The target is GreA from Sphingobacteriaceae, a bacterial transcription elongation factor. The site spans helices, strands and loops, and mixes hydrophobic side chains with polar and charged ones.

Target sequence: MVKDQIVIGSKEYQLLEKHLKASNMSKFNNEKLEKELKNAKVVEASELPAKAIVLNSKVEIEETVSGRKFNFQVVLPNEANIKESKISLYTPMGAAVLGYMEGSFVEWEMPNGVQKFKINKVEQPEA

Starting design, a helical minibinder of 82 residues: SEKEKRKENFRKTKEEVYEQLKKLKKLLKEKGISKEELEKKLFDVENDVEQLKWMIDDKEEEKDFEELLEIFEEVKKEVENQ

The two are predicted to dock like this:
């Protein structure tokens, strides 16, 4: 059993649901997004935990096996920039972390297999 | 060894991304394909380029990635300018 339900804001939920409906994503991306949206706990922005990953959050994650750390910001697709470490919420990594909290673990499938990451730090955007 | 597996996975993923870029460049020259269809295919390639960036483990791989990224950005500009 996949253990955890993500907690996601209604804004982010609607964006991901729209993406799924318009989907021309890979089979993996489609299946992952669909499962997470079906199991999601959708709340209003005011009810989101302070350390939950939302749109425009800056996030540090750590690959559990190697200890390697990665820093990025989750953004809208038109703001994505690989050189600036701004990743779209519609990518596997963006969608995989959205709604997770600081201290949680998240998995996603890379071309070389499923990788597990710990979410070390979440900096939500200021209101 | 784990190091050899990681290096081989990087190499294979890099080659797969180069093949995707080659196919996308070919599609850019074809008539009848919509900008929307090109953008959808570009998005898939972009995801793989991003994942390849996260697999970088040494200086040689970093250099290889930067060369690939330049090509990706050229293709991205061409798609956006359709």
């Amino acid at each position: 059993m996949v253990k955890d339900q993500i907690v996601i804001g209604s804004k982010e939920y609607q964006l991901l649901e729209k993406h799924l409906k318009a989907s021309n994503m890979s089979k993996f991306n489609n299946e992952k997004l669909e499962k997470e949206l079906k199991n999601a706990k959708v709340v209003e922005a005011s009810e989101l935990p302070a350390k939950a990953i939302v749109l425009n959050s800056k996030v540090e994650i750590e690959e559990t096996v190697s200890g390697r750390k990665f820093n990025f910001q989750v953004v809208l697709p038109n703001e994505a920039n690989i050189k600036e470490s701004k990743i779209s919420l519609y990518t596997p990594m963006g969608a995989a972390v959205l709604g997770y909290m600081e201290g949680s673990f998240v998995e996603w499938e890379m071309p070389n297999g499923v990788q597990k990451f710990k979410i070390n730090k979440v900096e939500q955007p200021e209101a | 060894s784990e190091k050899e597996k990681r290096k081989e996975n990087f190499r294979k993923t890099k080659e797969e991304v180069y093949e995707q870029l080659k196919k996308l460049k070919k599609l850019l020259k074809e008539k009848g394909i919509s900008k929307e269809e090109l953008e959808k295919k570009l998005f898939d390639v972009e995801n793989d380029v991003e994942q390849l960036k996260w697999m970088i483990d040494d200086k040689e791989e970093e250099k290889d990635f930067e060369e690939l990224l330049e090509i990706f950005e050229e293709v991205k500009k061409e798609v956006e300018n359709q």

All structures and outcomes here are computed predictions, not laboratory measurements. Every replacement is made in the binder and judged against the running best, initially the starting design.

## Round 1

Q: Glu50, in binder helix 2, rests against target Ile87. What does Glu50→His do?

A: Predicted binding is about the same, so glutamate stays. Histidine touches target Ile82, Ile87 and Met93, but the wider contact brings no evident benefit.

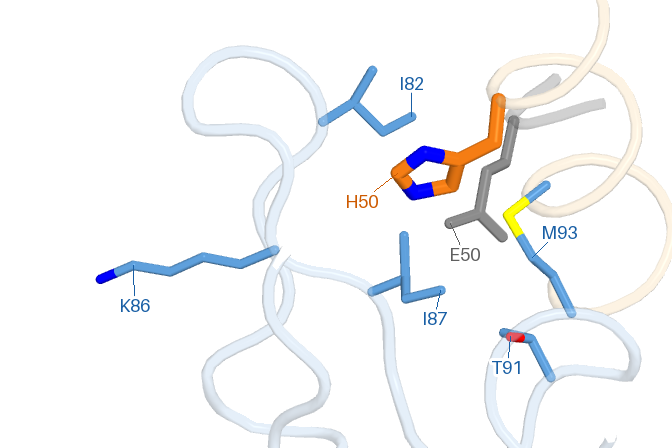
Glu50→His near target Ile82, Ile87 and Met93, with the old side chain gray, the new one orange and target residues blue. Only one of the repeated predictions is pictured each time, with dashes for its possible hydrogen bonds; some don't hold up in repeat predictions, and the text doesn't count them.

## Round 2

Q: Binder loop residue Ile56 makes a backbone hydrogen bond to target Arg68, and binder Phe72, in helix 3, grazes target Ile82. What follows from Ile56→Lys + Phe72→Met?

A: The pair is predicted to destabilize the complex greatly and is dropped. The variant cannot be placed reliably. Lysine might repel target Arg68, but neither replacement is tested alone.

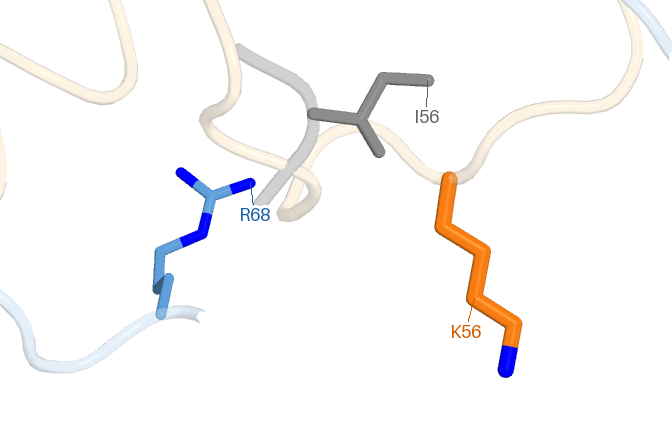
Ile56→Lys beside target Arg68, with the variant overlaid on the earlier design's pose.

## Round 3

Q: In helix 3, Leu69 lies against target Ile82 and Lys83, and binder Glu73 brushes that lysine. How does Leu69→Lys + Glu73→Trp fare?

A: Computed binding goes down sharply, and both are discarded. No dependable arrangement emerges. Adding positive charge and removing negative charge beside target Lys83 may be unfavorable.

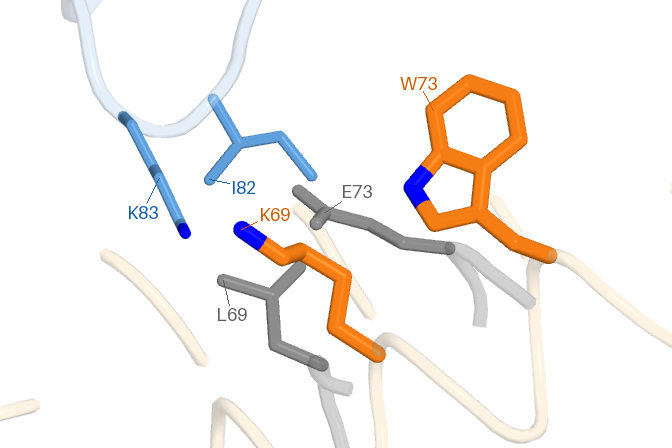
Leu69→Lys + Glu73→Trp near target Ile82 and Lys83.

## Round 4

Q: What if Leu69→Gln alone alters that contact with target Ile82 and Lys83?

A: Predicted affinity decreases, so leucine remains. The new contacts are uncertain, but a polar amide probably covers target Ile82 less well than leucine's hydrocarbon does.

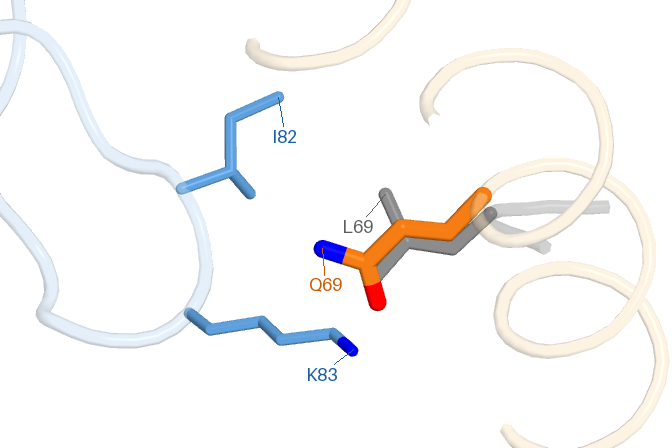
Leu69→Gln beside target Ile82 and Lys83.

## Round 5

Q: Phe43, in helix 2, leans on target His19 and Tyr90. What is the effect of Phe43→Gln?

A: The modelled interaction is essentially unchanged, and the running best stands. Glutamine only skims target Ser88, Tyr90 and Thr91, suggesting that the original ring contributes little in this design.

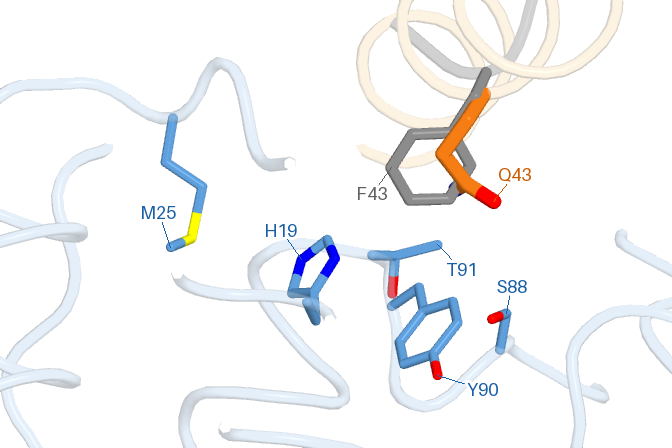
Phe43→Gln among target His19, Ser88, Tyr90 and Thr91.

## Round 6

Q: The loop's Ile56 hydrogen-bonds through its backbone to target Arg68. What happens with Ile56→Val?

A: Computed binding holds level, and isoleucine stays. Valine keeps the bond, presumably because a slightly shorter side chain leaves the backbone undisturbed.

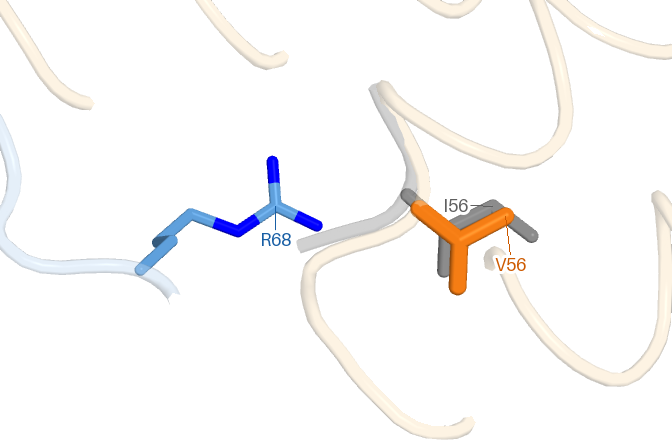
Ile56→Val next to target Arg68.

## Round 7

Q: Binder Glu50 contacts target Ile87. How does Glu50→Trp compare?

A: Predicted affinity hardly moves, so the replacement is not kept. Tryptophan reaches target Ile82, Ser85, Lys86 and Ile87. As with histidine, a ring seems to fit without offering an advantage.

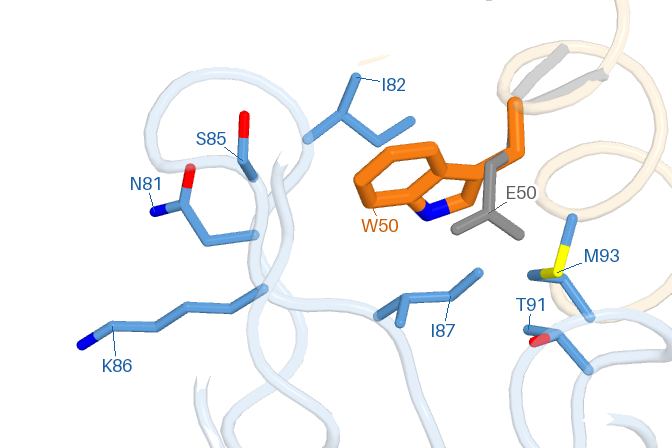
Glu50→Trp among target Ile82, Ser85, Lys86 and Ile87.

## Round 8

Q: Asp44, in helix 2, has only glancing contact with target Asn24. What does Asp44→Tyr do?

A: The modelled interaction gets weaker, and aspartate is retained. The variant has no trustworthy placement, and the old contact does not explain the loss.

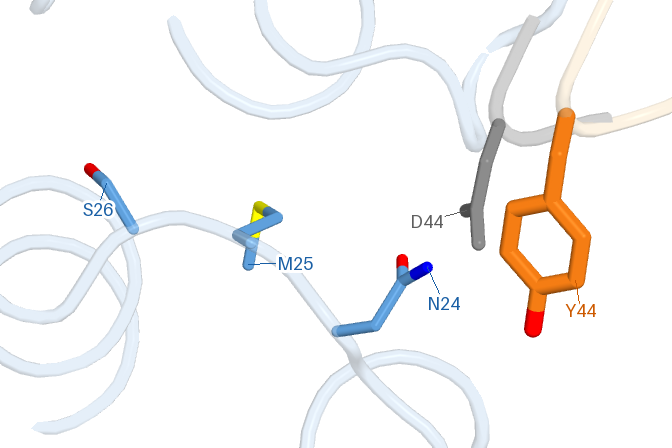
Asp44→Tyr near target Asn24, Met25 and Ser26.

## Round 9

Q: Asn47, in helix 2, sits against target Thr91 and Pro92, while binder Phe72 just reaches target Ile82. What comes of Asn47→His + Phe72→Gln?

A: Predicted binding is much weaker, and neither is kept. The binder's position is unresolved. Histidine may crowd the target, or losing the phenylalanine, as in round 2, may unsettle helix 3.

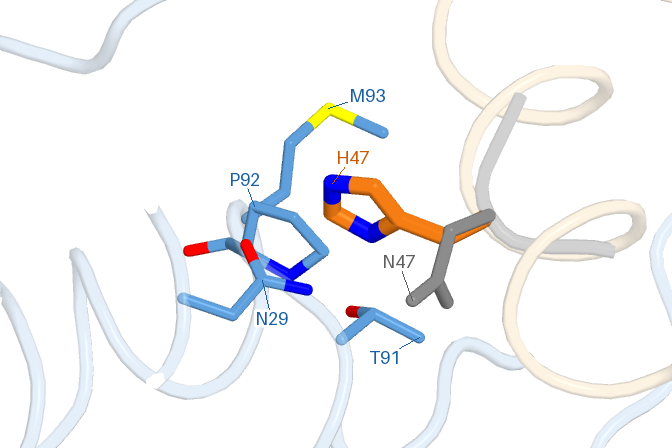
Asn47→His near target Thr91, Pro92 and Met93, with the variant overlaid on the earlier design's pose.

## Round 10

Q: Trp54, in helix 2, nestles among target Ile61, Phe70, Phe72, Met93 and Trp108, with a backbone hydrogen bond to target Arg68. How does Trp54→Phe fare?

A: It is predicted to stabilize the complex and becomes the running best. The new ring contacts target Phe70, Phe72 and Met93. Binder Glu50 gains a hydrogen bond to the backbone of target Met93, and binder Asp57 meets target Arg68, while binder Asn47 leaves target Thr91. The smaller ring may let the helix settle more comfortably on this hydrophobic patch.

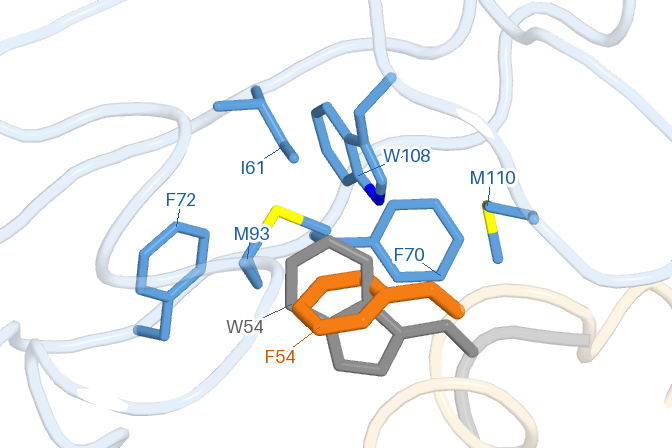
Trp54→Phe among target Ile61, Phe70, Phe72, Met93 and Trp108.

## Round 11

Q: Binder Phe54 now touches target Phe70, Phe72 and Met93. What follows from Phe54→Tyr?

A: Predicted affinity decreases steeply, so phenylalanine stays. No reliable pose is found. The added hydroxyl may be costly to bury among nonpolar side chains.

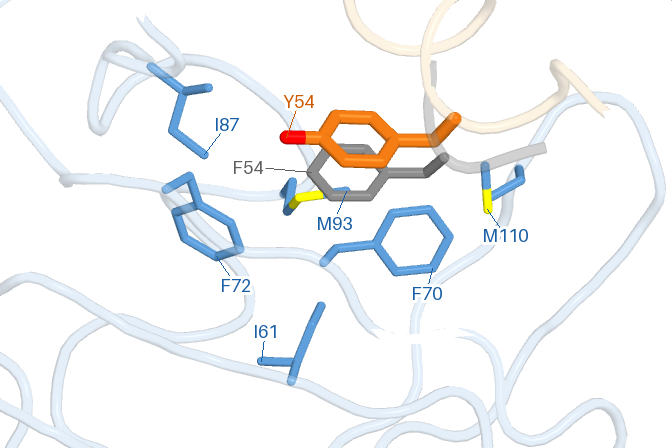
Phe54→Tyr facing target Phe70, Phe72 and Met93.

## Round 12

Q: Gln51, in helix 2, rests on target Pro111. What does Gln51→Tyr do?

A: Computed binding goes down, and glutamine remains. Tyrosine contacts target Met110 and Pro111 and hydrogen-bonds to the backbone of target Glu109, but binder Asp57 loses target Arg68. In this setting, fitting the ring may cost more than it returns.

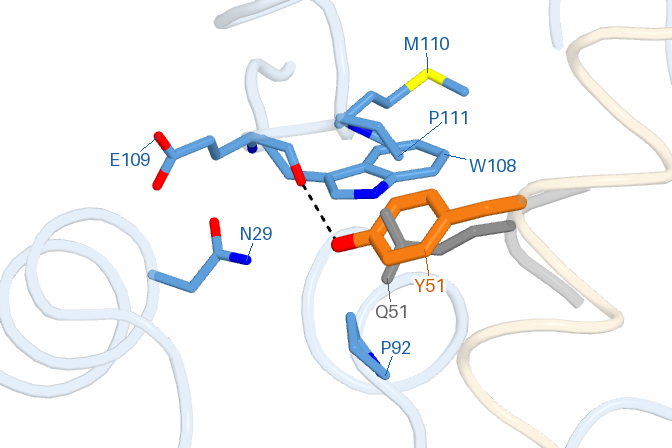
Gln51→Tyr near target Glu109, Met110 and Pro111.

## Round 13

Q: Asn9, in helix 1, lies against target Asn112. What happens with Asn9→Ser?

A: Predicted binding stays similar, leaving the running best in place. Serine only brushes target Pro111 and Asn112, while binder Met55 picks up contact with the latter, perhaps compensating.

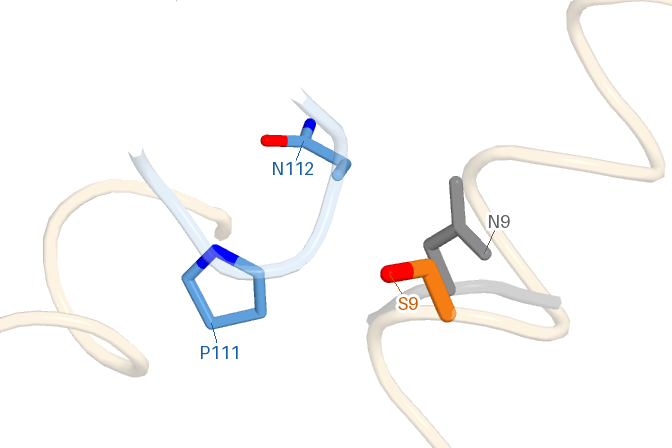
Asn9→Ser beside target Pro111 and Asn112.

## Round 14

Q: Binder Gln51 still touches target Pro111. How does Gln51→Lys compare?

A: The replacement is predicted to destabilize the complex and is set aside. Lysine touches the same proline, so the contacts offer no explanation.

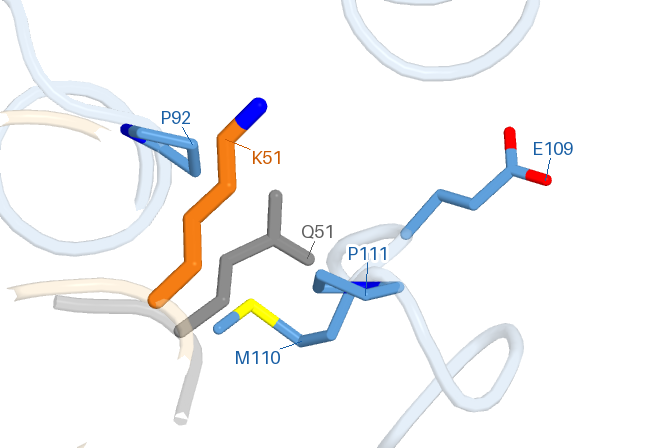
Gln51→Lys near target Met110 and Pro111.

## Round 15

Q: Binder Phe43 contacts target Tyr90. Binder Glu50 touches target Ile87 and Thr91, hydrogen-bonding to that threonine and the backbone of target Met93. What comes of Phe43→Tyr + Glu50→Ala?

A: The modelled interaction gets stronger, and both are carried forward. Tyrosine meets target Pro77, alanine meets target Ile82, and binder Asn47 trades target Pro92 for Thr91. Alanine may avoid the cost of burying a charge without adding bulk, but the two effects cannot be separated.

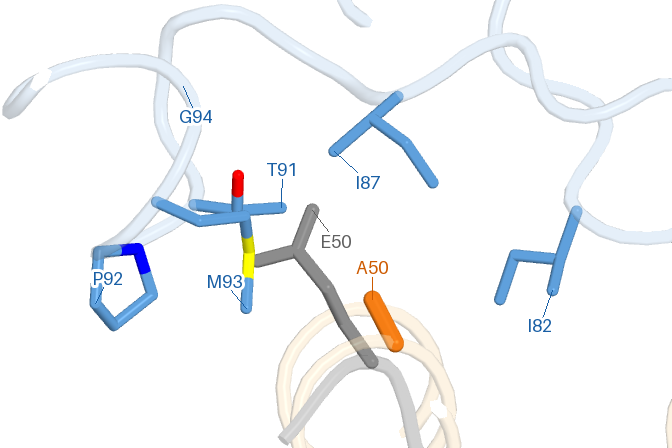
Glu50→Ala among target Ile82, Ile87, Thr91 and Met93.

## Round 16

Q: In this running best, Gln51 again rests on target Pro111. What does Gln51→Tyr do here?

A: Predicted affinity increases, and tyrosine is adopted. The binder shifts, with the ring against target Met110, Pro111 and Asn112. Binder Thr13, Lys40 and Glu46 gain contact with target Pro111, Ala22 and Thr91, respectively. Binder Met55 leaves target Pro111, and binder Ile56 loses its bond to target Arg68. The reversal from round 12 suggests that the replacements at 43 and 50 permit a pose that suits the ring.

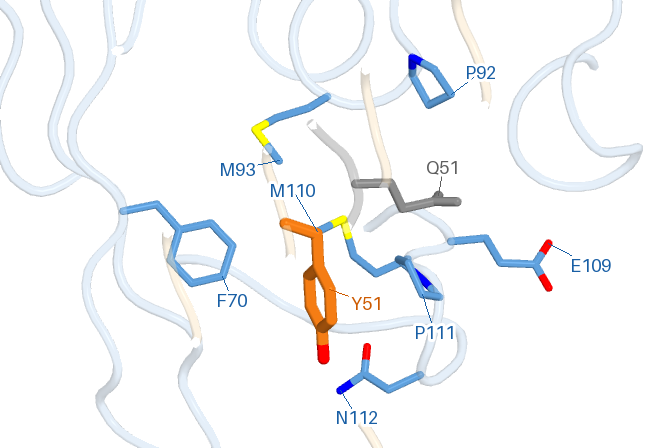
Gln51→Tyr near target Phe70, Met110, Pro111 and Asn112.

## Round 17

Q: Val49, in helix 2, presses on target Ile82. What is the effect of Val49→Thr?

A: Computed binding goes up, making this the running best. Threonine keeps the contact, and binder Glu46 gains a hydrogen bond to the backbone of target Ser88. A similarly shaped but more polar neighbor may help position that glutamate.

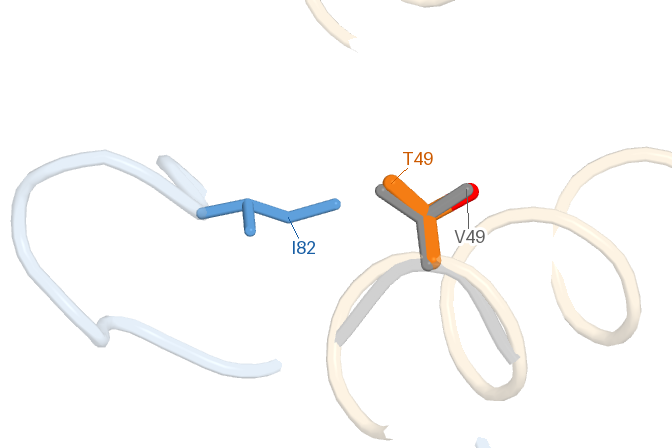
Val49→Thr beside target Ile82.

## Round 18

Q: Lys40, in helix 2, touches target Ala22 and hydrogen-bonds to its backbone. How does Lys40→Leu fare?

A: Predicted binding is stronger, so leucine is kept. It lies against target Ala22 and Ser23, and binder Tyr51 gains a hydrogen bond to target Asn112. Nonpolar packing on these small residues may be worth more than lysine's bond, for which water competes.

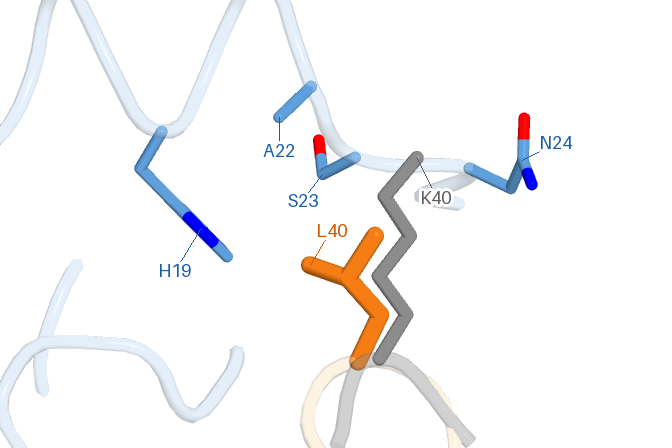
Lys40→Leu near target Ala22 and Ser23.

## Round 19

Q: Binder Asn47 contacts target Thr91 and Pro92 and hydrogen-bonds to the backbone of target Met93. Binder Lys53, also in helix 2, touches target Ile82 and hydrogen-bonds to target Ser85 and the backbones of target Ile82 and Lys83. What follows from Asn47→Ile + Lys53→Tyr?

A: The modelled interaction gets far weaker, and both are rejected. Isoleucine retains only target Pro92. Tyrosine still touches target Ile82 and bonds to target Ser85, but its backbone partner is now target Asn71. The binder moves, forming new contacts that include a salt bridge from its Arg6 to target Glu63, while its Thr13, Leu40 and Tyr43 lose target Pro111, Ala22 and Pro77, respectively. Losing the original bonds to the target backbone may explain the drop, though neither replacement is isolated.

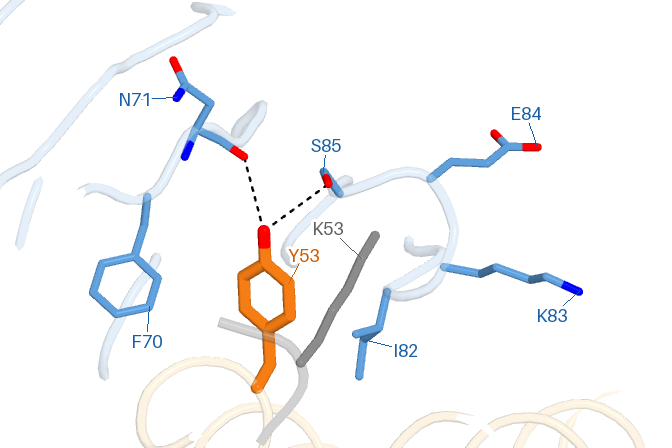
Lys53→Tyr near target Asn71, Ile82, Lys83 and Ser85.

## What the target wants

The overall best is the design from round 18: SEKEKRKENFRKTKEEVYEQLKKLKKLLKEKGISKEELELKLYDVENDTAYLKFMIDDKEEEKDFEELLEIFEEVKKEVENQ

It carries Lys40→Leu + Phe43→Tyr + Val49→Thr + Glu50→Ala + Gln51→Tyr + Trp54→Phe. Its interface is confidently modelled, and predicted binding is far stronger than at the start.

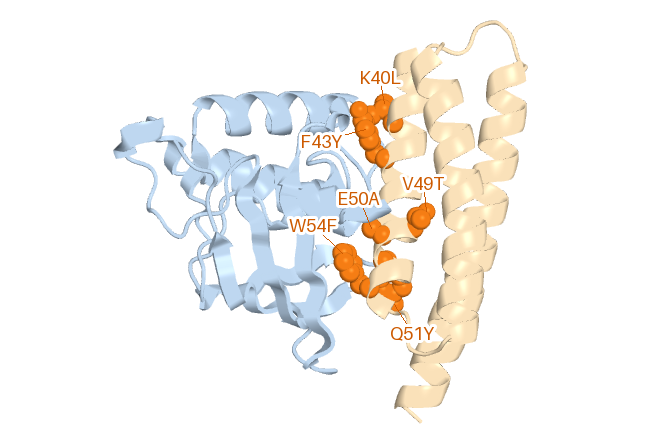
The final complex, with the target pale blue, the binder pale orange and side chains that differ from the start as orange spheres.

The predictions favor an interface carried by binder helix 2. They prefer phenylalanine at 54 against target Phe70, Phe72 and Met93, leucine at 40 against target Ala22 and Ser23, and threonine at 49 against target Ile82. Tyrosine at 51 suits the target's Met110–Asn112 loop, but helps only once binder Tyr43 and Ala50 are present.

They also favor keeping binder Glu46, Asn47 and Lys53, polar residues that hydrogen-bond to the target backbone, though none is tested alone. Binder Asp57 adds a salt bridge to target Arg68, and helix 3 covers target Ile82 with the binder's hydrophobic Phe65, Leu69 and Phe72.

In the designs tried, the predictions disfavor tyrosine at binder positions 44 and 54, lysine at 51 and a polar side chain at 69. Both pairs that remove binder Phe72 fare poorly, as do both that remove binder Asn47, and a ring at 50 adds contacts without improving predicted affinity.